# Exploring a minibinder for an XRE family transcriptional regulator

The target is an XRE family transcriptional regulator.

Target sequence: MYKEIETPAIAKKRYYFKKGYRQVTIAQKDEVRKNLMSALNITRYTYFSHLLNNGIVDITMSKYEVITHILQKYGVTDIWDIVPEDQKI

Starting binder: SALAKLARELREVEREVAARYPEFPDAVEAFKADIREVARELIRGTGGRISRTELRRFMDFLRSYAPRHFARVRAEAEGEPPPSIRELIRN

Backbone model:
Amino acid sequence: MYKEIETPAIAKKRYYFKKGYRQVTIAQKDEVRKNLMSALNITRYTYFSHLLNNGIVDITMSKYEVITHILQKYGVTDIWDIVPEDQKI
Amino acid sequence: SALAKLARELREVEREVAARYPEFPDAVEAFKADIREVARELIRGTGGRISRTELRRFMDFLRSYAPRHFARVRAEAEGEPPPSIRELIRN
């Protein structure tokens, strides 16, 4: 059974994991990047960079868990910034 | 629609890059192919449901990425060291 689809525009959230990724050491950064891209089924670095910088709107539970798990393996626990999608200037 | 707007804006970026970097025609063609593939990944990752906000953020990112990418292309063509030795040696 599919979960109910949220219809109100203001219910969406944007999930940023850049804070967590930046805490990975320089020596481990390439391995973490490759693990994240593989787990997210991303082949183009440019798309990974887009997700890193702009976050993920209404991330699925599976993507949230896999990103969290990978970064936790490298000792990062303060991973996410979660922002309402309906923010205005 | 958002997908139609994505297609139009991608063509605009392709034209802008071709006009701005005519001295690197092979790199321009490779960049065009790359952003088309990146856009396909965006469509796949969103299930084809891209809000106007998501489209704006994606296109802003591509427009900021292009000059950084071509700065690297120019540096390599001019015989300068790679911009990140750590990236080249271990990747």
């Amino acid at each position: 059974m599919y979960k109910e689809i949220e219809t109100p525009a203001i219910a969406k959230k944007r999930y940023y994991f850049k804070k967590g990724y930046r805490q990975v050491t320089i020596a481990q950064k390439d391995e973490v990047r490759k693990n994240l891209m593989s787990a997210l089924n991303i082949t183009r670095y440019t798309y990974f960079s887009h997700l890193l910088n702009n976050g993920i709107v209404d991330i699925t539970m599976s993507k949230y868990e896999v990103i969290t798990h990978i970064l936790q393996k490298y000792g990062v626990t303060d991973i996410w910034d979660i922002v309402p999608e309906d923010q205005k200037i | 629609s958002a997908l139609a707007k994505l297609a139009r804006e991608l063509r605009e970026v392709e034209r802008e890059v071709a006009a701005r970097y005519p001295e690197f025609p092979d790199a321009v063609e490779a960049f065009k192919a790359d952003i088309r593939e990146v856009a396909r990944e965006l469509i796949r990752g969103t299930g084809g449901r891209i809000s106007r906000t998501e489209l704006r953020r994606f296109m802003d990112f591509l427009r900021s990425y292009a000059p950084r990418h071509f700065a690297r292309v120019r540096a390599e063509a001019e015989g300068e060291p790679p911009p990140s030795i750590r990236e080249l040696i271990r990747n």

All structures and outcomes here are computed rather than measured, with each change judged by its predicted interface.

## Mutant 1

Problem: How does the starting binder fare with D34->E in helix 2 and R57->Y in helix 3?

Solution: It ranks far worse, with no reliable bound pose. Binder D34 originally forms a salt bridge with target R44 and a hydrogen bond with T46. Binder R57 lies against target R14, and its backbone bonds to N54. Either the longer acid or the bulky ring could be responsible.

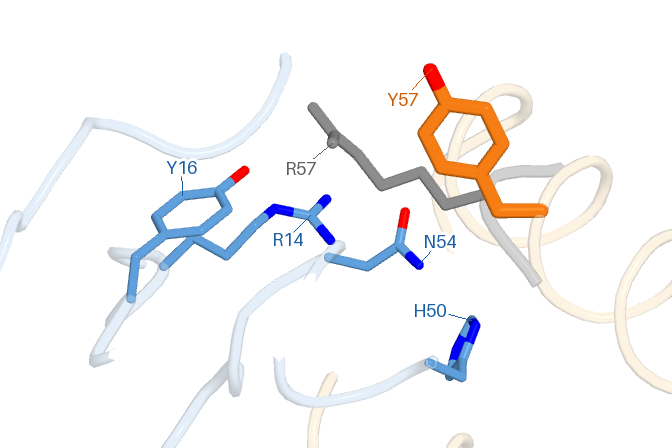
R57->Y near target R14, H50 and N54, with the old side chain gray, the new one orange and target residues blue. Throughout, dashed lines are the polar contacts of just the one model drawn; the description keeps to bonds found in a majority of the models.

## Mutant 2

Problem: What follows from binder changes R57->Q and L62->D in helix 3, plus R90->L in the terminal loop?

Solution: Predicted affinity falls sharply, and the pose becomes uncertain. In the start, L62 only grazes target T46, and R90 has no regular partner. Aspartate at 62 might disturb the helix, but its effect cannot be separated from the others.

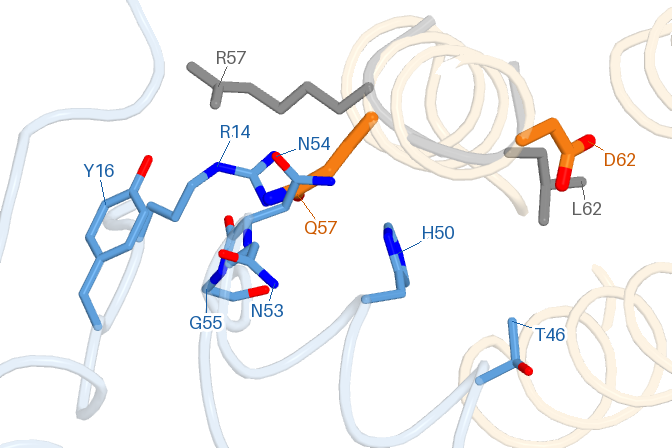
R57->Q and L62->D overlaid on the earlier pose, near target R14, T46 and N54.

## Mutant 3

Problem: What happens when the binder takes three hydrophobic changes, G45->I in helix 2 with T53->V and R57->L in helix 3?

Solution: The mutant ranks much worse and cannot be placed with confidence. Beforehand, binder G45 brushes target Y47 and K63, while T53 just reaches target E85. These light contacts do not explain the loss.

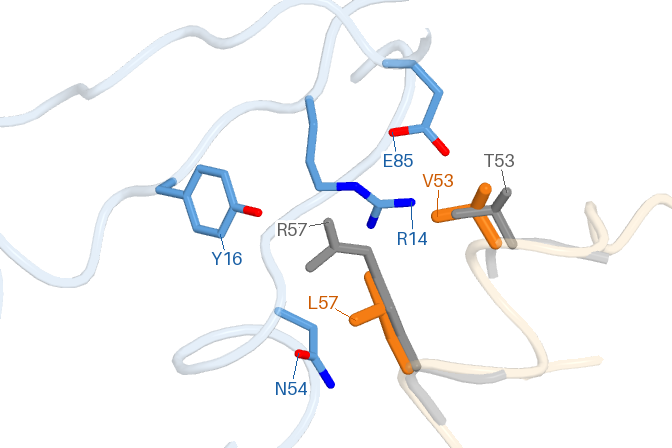
R57->L and T53->V on the earlier pose, beside target R14, N54 and E85.

## Mutant 4

Problem: What does the binder change R57->Q do alone?

Solution: Predicted affinity falls steeply, leaving no dependable pose. The old contacts offer little explanation: glutamine removes a positive charge near target R14, and the backbone bond to N54 needs no particular side chain. Still, this change alone could account for mutant 2.

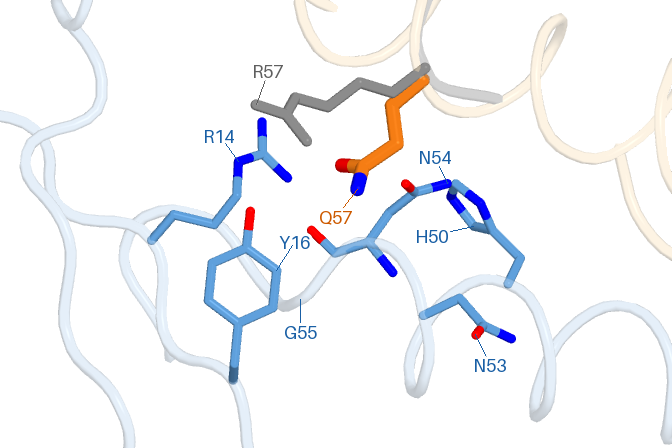
R57->Q on the earlier pose, near target R14, Y16 and N54.

## Mutant 5

Problem: How does binder helix 2 respond to V38->E and L42->F?

Solution: The pair ranks far worse, and its placement is unresolved. V38 normally rests against target R44, T46 and Y47, and L42 also meets Y47. A partly buried charge or a larger ring may fit this patch poorly.

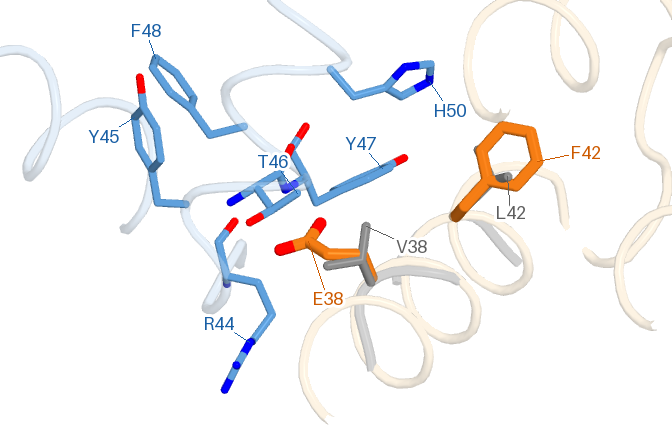
V38->E and L42->F on the earlier pose, facing target R44, T46 and Y47.

## Mutant 6

Problem: Where does a binder with R44->S in helix 2, R49->W in a loop and F58->N in helix 3 rank?

Solution: Far worse than the start, with no trustworthy pose. Binder R44 originally bonds to the backbone of target N41, F58 leans on target H50, and R49 lacks a stable contact. Losing the ring against H50 is one possible cause.

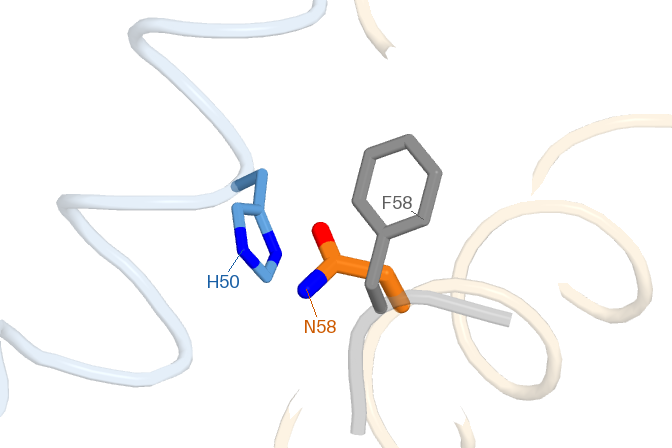
F58->N on the earlier pose, next to target H50.

## Mutant 7

Problem: Suppose the binder takes R44->K, F58->L and L62->K. What happens?

Solution: Predicted affinity falls a long way, and the bound arrangement is unclear. Lysine keeps the charge near target N41 and leucine stays hydrophobic near H50, so shape may matter, or the new charge at binder position 62 may be costly.

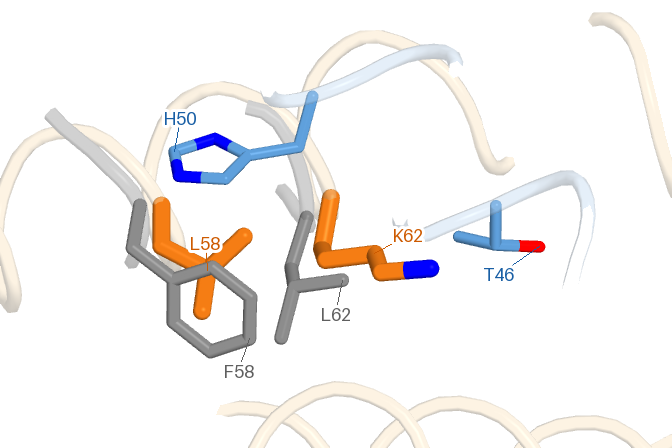
F58->L and L62->K on the earlier pose, with target T46 and H50.

## Mutant 8

Problem: What is the effect of D34->W, E37->Q and R44->H along binder helix 2?

Solution: This mutant ranks much worse and lacks a convincing pose. Binder D34 and E37 both meet target R44 in the start. Removing these acids plausibly leaves that arginine poorly matched, though no change is isolated.

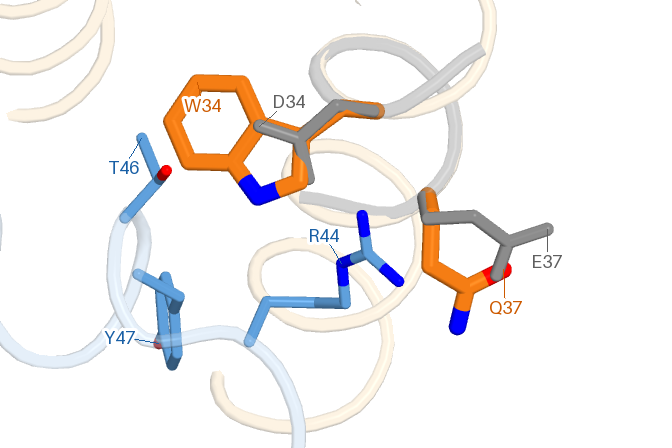
D34->W and E37->Q on the earlier pose, by target R44, T46 and Y47.

## Mutant 9

Problem: Does the binder's swap of isomers, L42->I, matter?

Solution: Yes, it ranks worse, and the pose is doubtful. Leucine sits against target Y47. Isoleucine branches closer to the backbone, which may suit that contact or the helix less well.

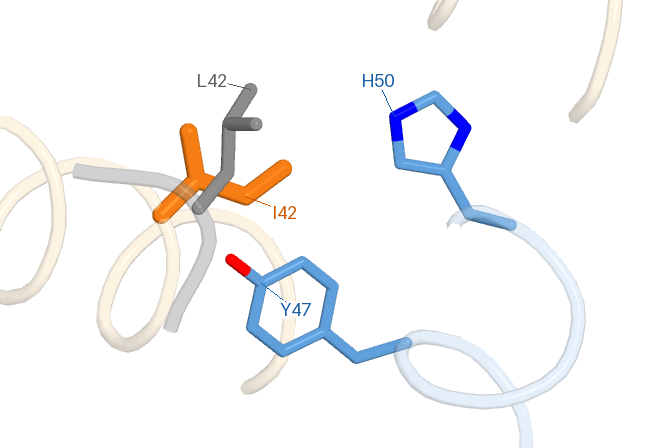
L42->I beside target Y47 and H50.

## Mutant 10

Problem: What comes of pairing R44->G with N91->D at the binder's tail?

Solution: Predicted affinity is essentially unchanged, so the start remains the running best. Glycine gives up the bond to target N41, while D91 lightly touches target K18 and N53, where asparagine had no lasting contact. The N41 bond looks dispensable, unless the tail compensates.

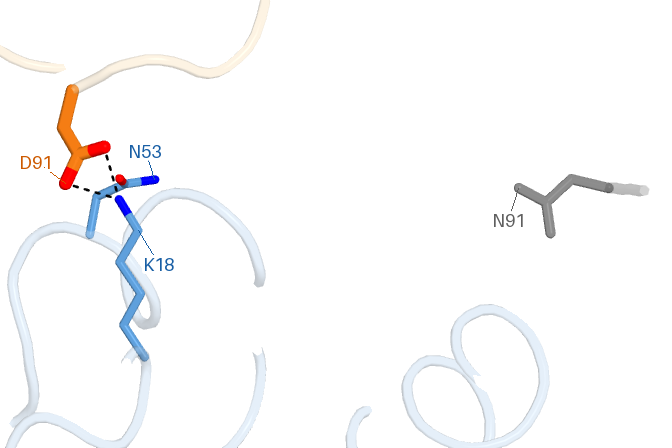
N91->D near target K18 and N53, with the old binder laid onto the new pose.

## Mutant 11

Problem: How do R57->T and F61->L in binder helix 3 compare with the running best?

Solution: They rank far worse, and no clear pose emerges. F61 originally covers target S49 and H50. Leucine may fit there less well, but replacing R57 has already proved costly by itself.

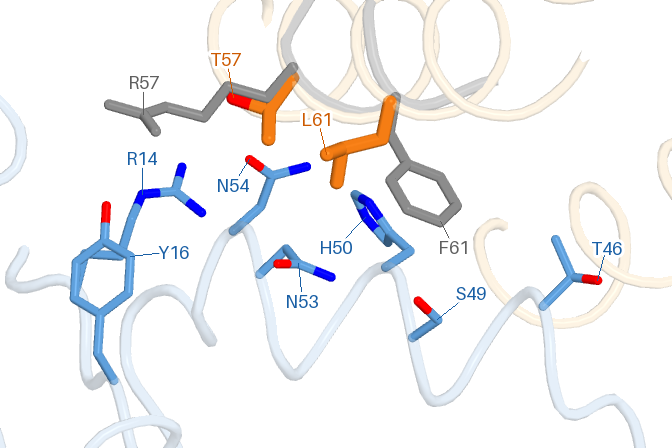
F61->L and R57->T on the earlier pose, near target R14, S49, H50 and N54.

## Mutant 12

Problem: What do D34->N and E41->A do in binder helix 2?

Solution: They bring a large fall in predicted affinity and an unreliable pose. Binder E41 normally nestles among target I42, R44 and Y47, hydrogen bonding to T43 and the backbone of T43 and R44. Alanine cannot make those bonds, and asparagine cannot keep D34's salt bridge. Either loss may matter.

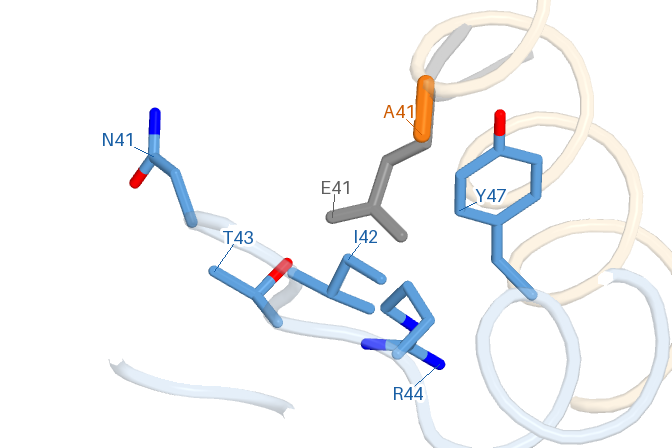
E41->A on the earlier pose, among target I42, T43, R44 and Y47.

## Mutant 13

Problem: What happens with F61->H alone in binder helix 3?

Solution: Predicted affinity rises greatly, making this the running best. Histidine keeps the packing against target S49 and H50, and adds hydrogen bonds to S49 and the backbone of T46 and H50. Binder D34 loses its bond to T46. A ring that can hydrogen bond appears to suit this polar patch better than a purely hydrophobic one.

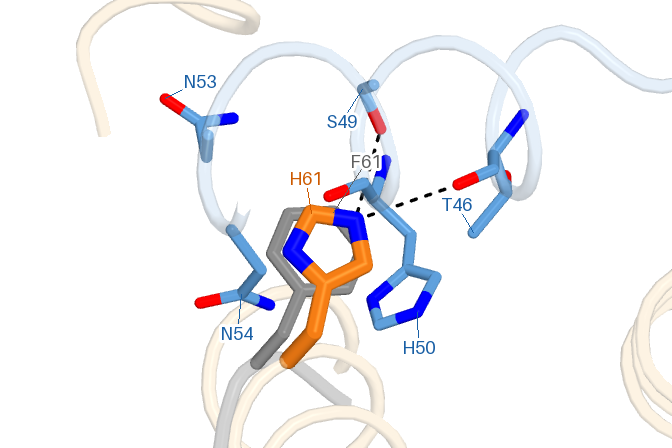
F61->H with target T46, S49 and H50.

## Mutant 14

Problem: From this running best, where do binder changes T53->R and H61->F lead?

Solution: To a far worse rank and an uncertain pose. T53 only skims target R14 and E85. Restoring phenylalanine removes histidine's hydrogen bonding, the likelier cause given mutant 13, although the arginine may contribute.

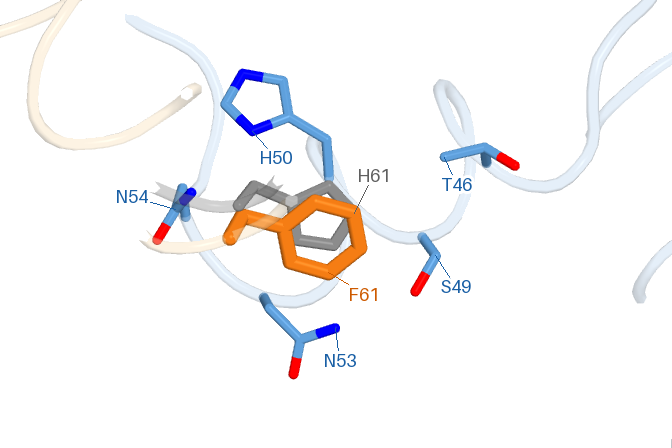
H61->F beside target T46, S49 and H50.

## Mutant 15

Problem: With H61 retained, how does the binder fare with R57->I in helix 3 and R86->E in helix 4?

Solution: It ranks better, and both changes are carried forward. I57 rests on target N54, giving up the backbone bond but removing a like charge beside target R14. Whereas R86 hardly reaches target I26 and K29, E86 forms a salt bridge with R33, hydrogen bonds to Y21 and packs against Y21 and K29, despite nearby D30.

Elsewhere, binder D34 regains its bond to target T46, Y65 meets target S49 and I85 meets target R33, while H61 loses its S49 bond. Better charge matching may explain the gain, but neither change is isolated. Evidently R57 is replaceable in this setting.

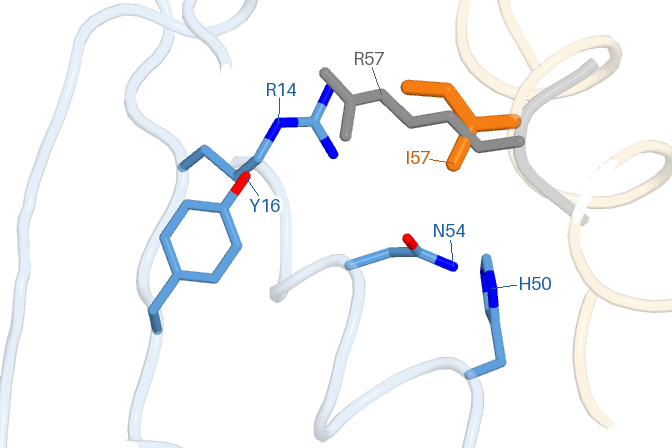
R57->I near target R14, H50 and N54.

## Mutant 16

Problem: What if two binder acids become hydrophobic, through E41->M and E86->F?

Solution: Predicted affinity falls heavily. M41 touches target T43, R44 and Y47 but lacks glutamate's hydrogen bonds, and F86 keeps no consistent contact. Binder E54, Y65 and I85 lose packing against target V57, S49 and R33 respectively, although H61 regains its S49 bond. Polar contacts seem important at one or both changed sites.

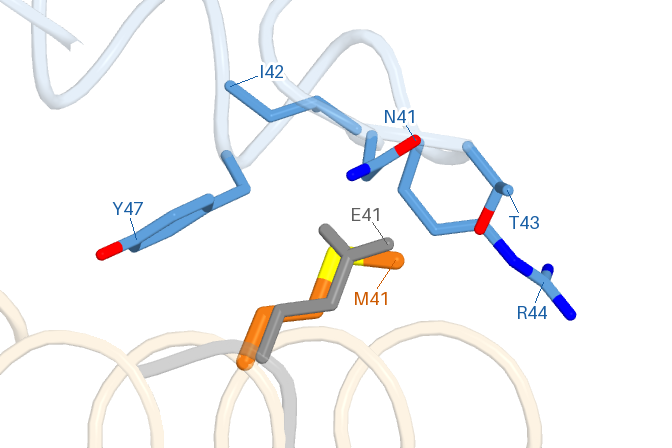
E41->M among target T43, R44 and Y47.

## Mutant 17

Problem: How do V38->A and G45->F in binder helix 2 fare alongside R90->T in the tail?

Solution: Predicted affinity rises, and all three enter the running best. F45 reaches target I42, Y47, L51, I56 and K63, a largely hydrophobic patch that glycine left mostly uncovered. A38 retains only target T46, and T90 trades a backbone bond to target K18 for glancing contacts. Binder F58 gains packing against target Y47, and I89 against target Y45. Filling the patch is a plausible explanation, but the changes come together.

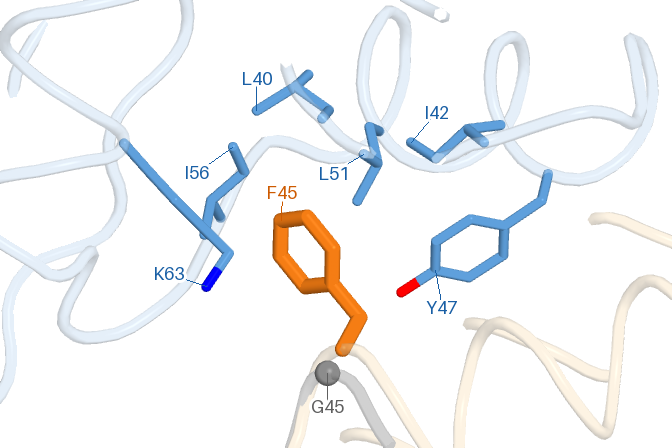
G45->F among target I42, Y47, L51, I56 and K63.

## Mutant 18

Problem: What results from binder changes F45->G, E86->D and T90->D?

Solution: The rank is about level, so the running best stands. G45 gives up the ring's packing and makes a backbone bond to target K63. D86 keeps the bond to target Y21 and forms salt bridges with K29 and R33, while D90 pairs with target K18 and R22. Binder F58 loses target Y47, and I89 loses target Y21 and L52. The added salt bridges may offset the lost packing.

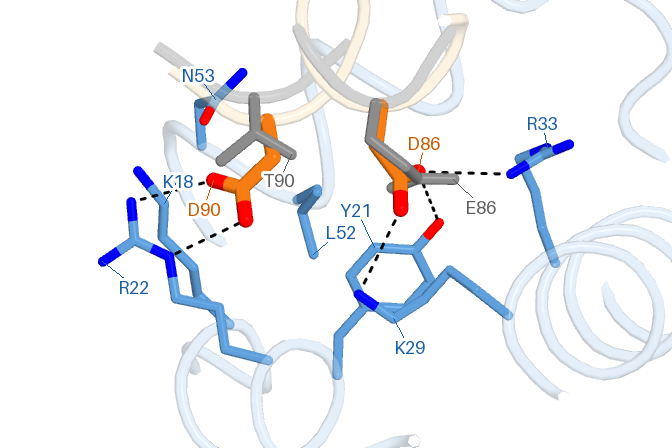
E86->D and T90->D near target K18, Y21, R22, K29 and R33.

## What this target wants from a binder

The overall best is mutant 17, which carries V38->A, G45->F, R57->I, F61->H, R86->E and R90->T. It ranks far better than the start, and its interface is predicted with confidence.

Final binder: SALAKLARELREVEREVAARYPEFPDAVEAFKADIREAARELIRFTGGRISRTELRIFMDHLRSYAPRHFARVRAEAEGEPPPSIEELITN

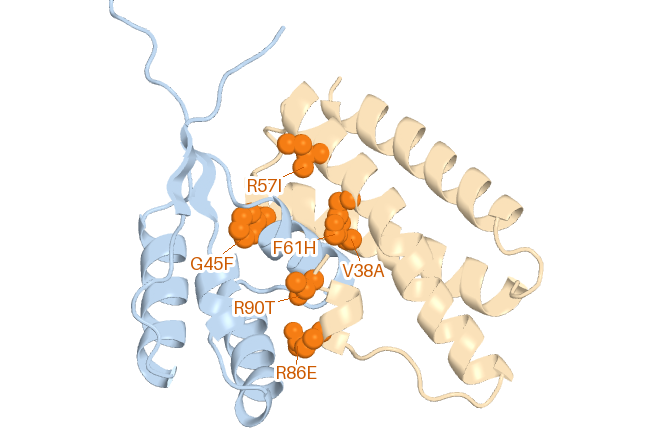
The final complex, with the target pale blue, the binder pale orange and side chains that differ from the start as orange spheres.

On binder helix 2, the predictions favor acids at 34, 37 and 41 around target R44, with E41 also bonding to T43. They prefer leucine to isoleucine at 42, against target Y47. Phenylalanine at 45 covers the neighboring hydrophobic patch, although glycine ranks similarly when accompanied by aspartates at 86 and 90.

On helix 3, the clearest preference is histidine at 61, which combines packing with hydrogen bonds to the target backbone. Binder F58 and Y65 flank it with aromatic contacts. Position 57 seems to depend on context: isoleucine is accepted alongside H61 and E86, whereas every mutant replacing R57 in the starting binder ranks far worse.

On helix 4, the predictions favor an acid at 86 facing target Y21, K29 and R33, with binder I85 and I89 supplying hydrophobic contact around target Y45.

They disfavor phenylalanine at 61 and, on the weaker evidence of combined changes, stripping the interface acids, removing the ring at 58, or placing charge at 38 or 62.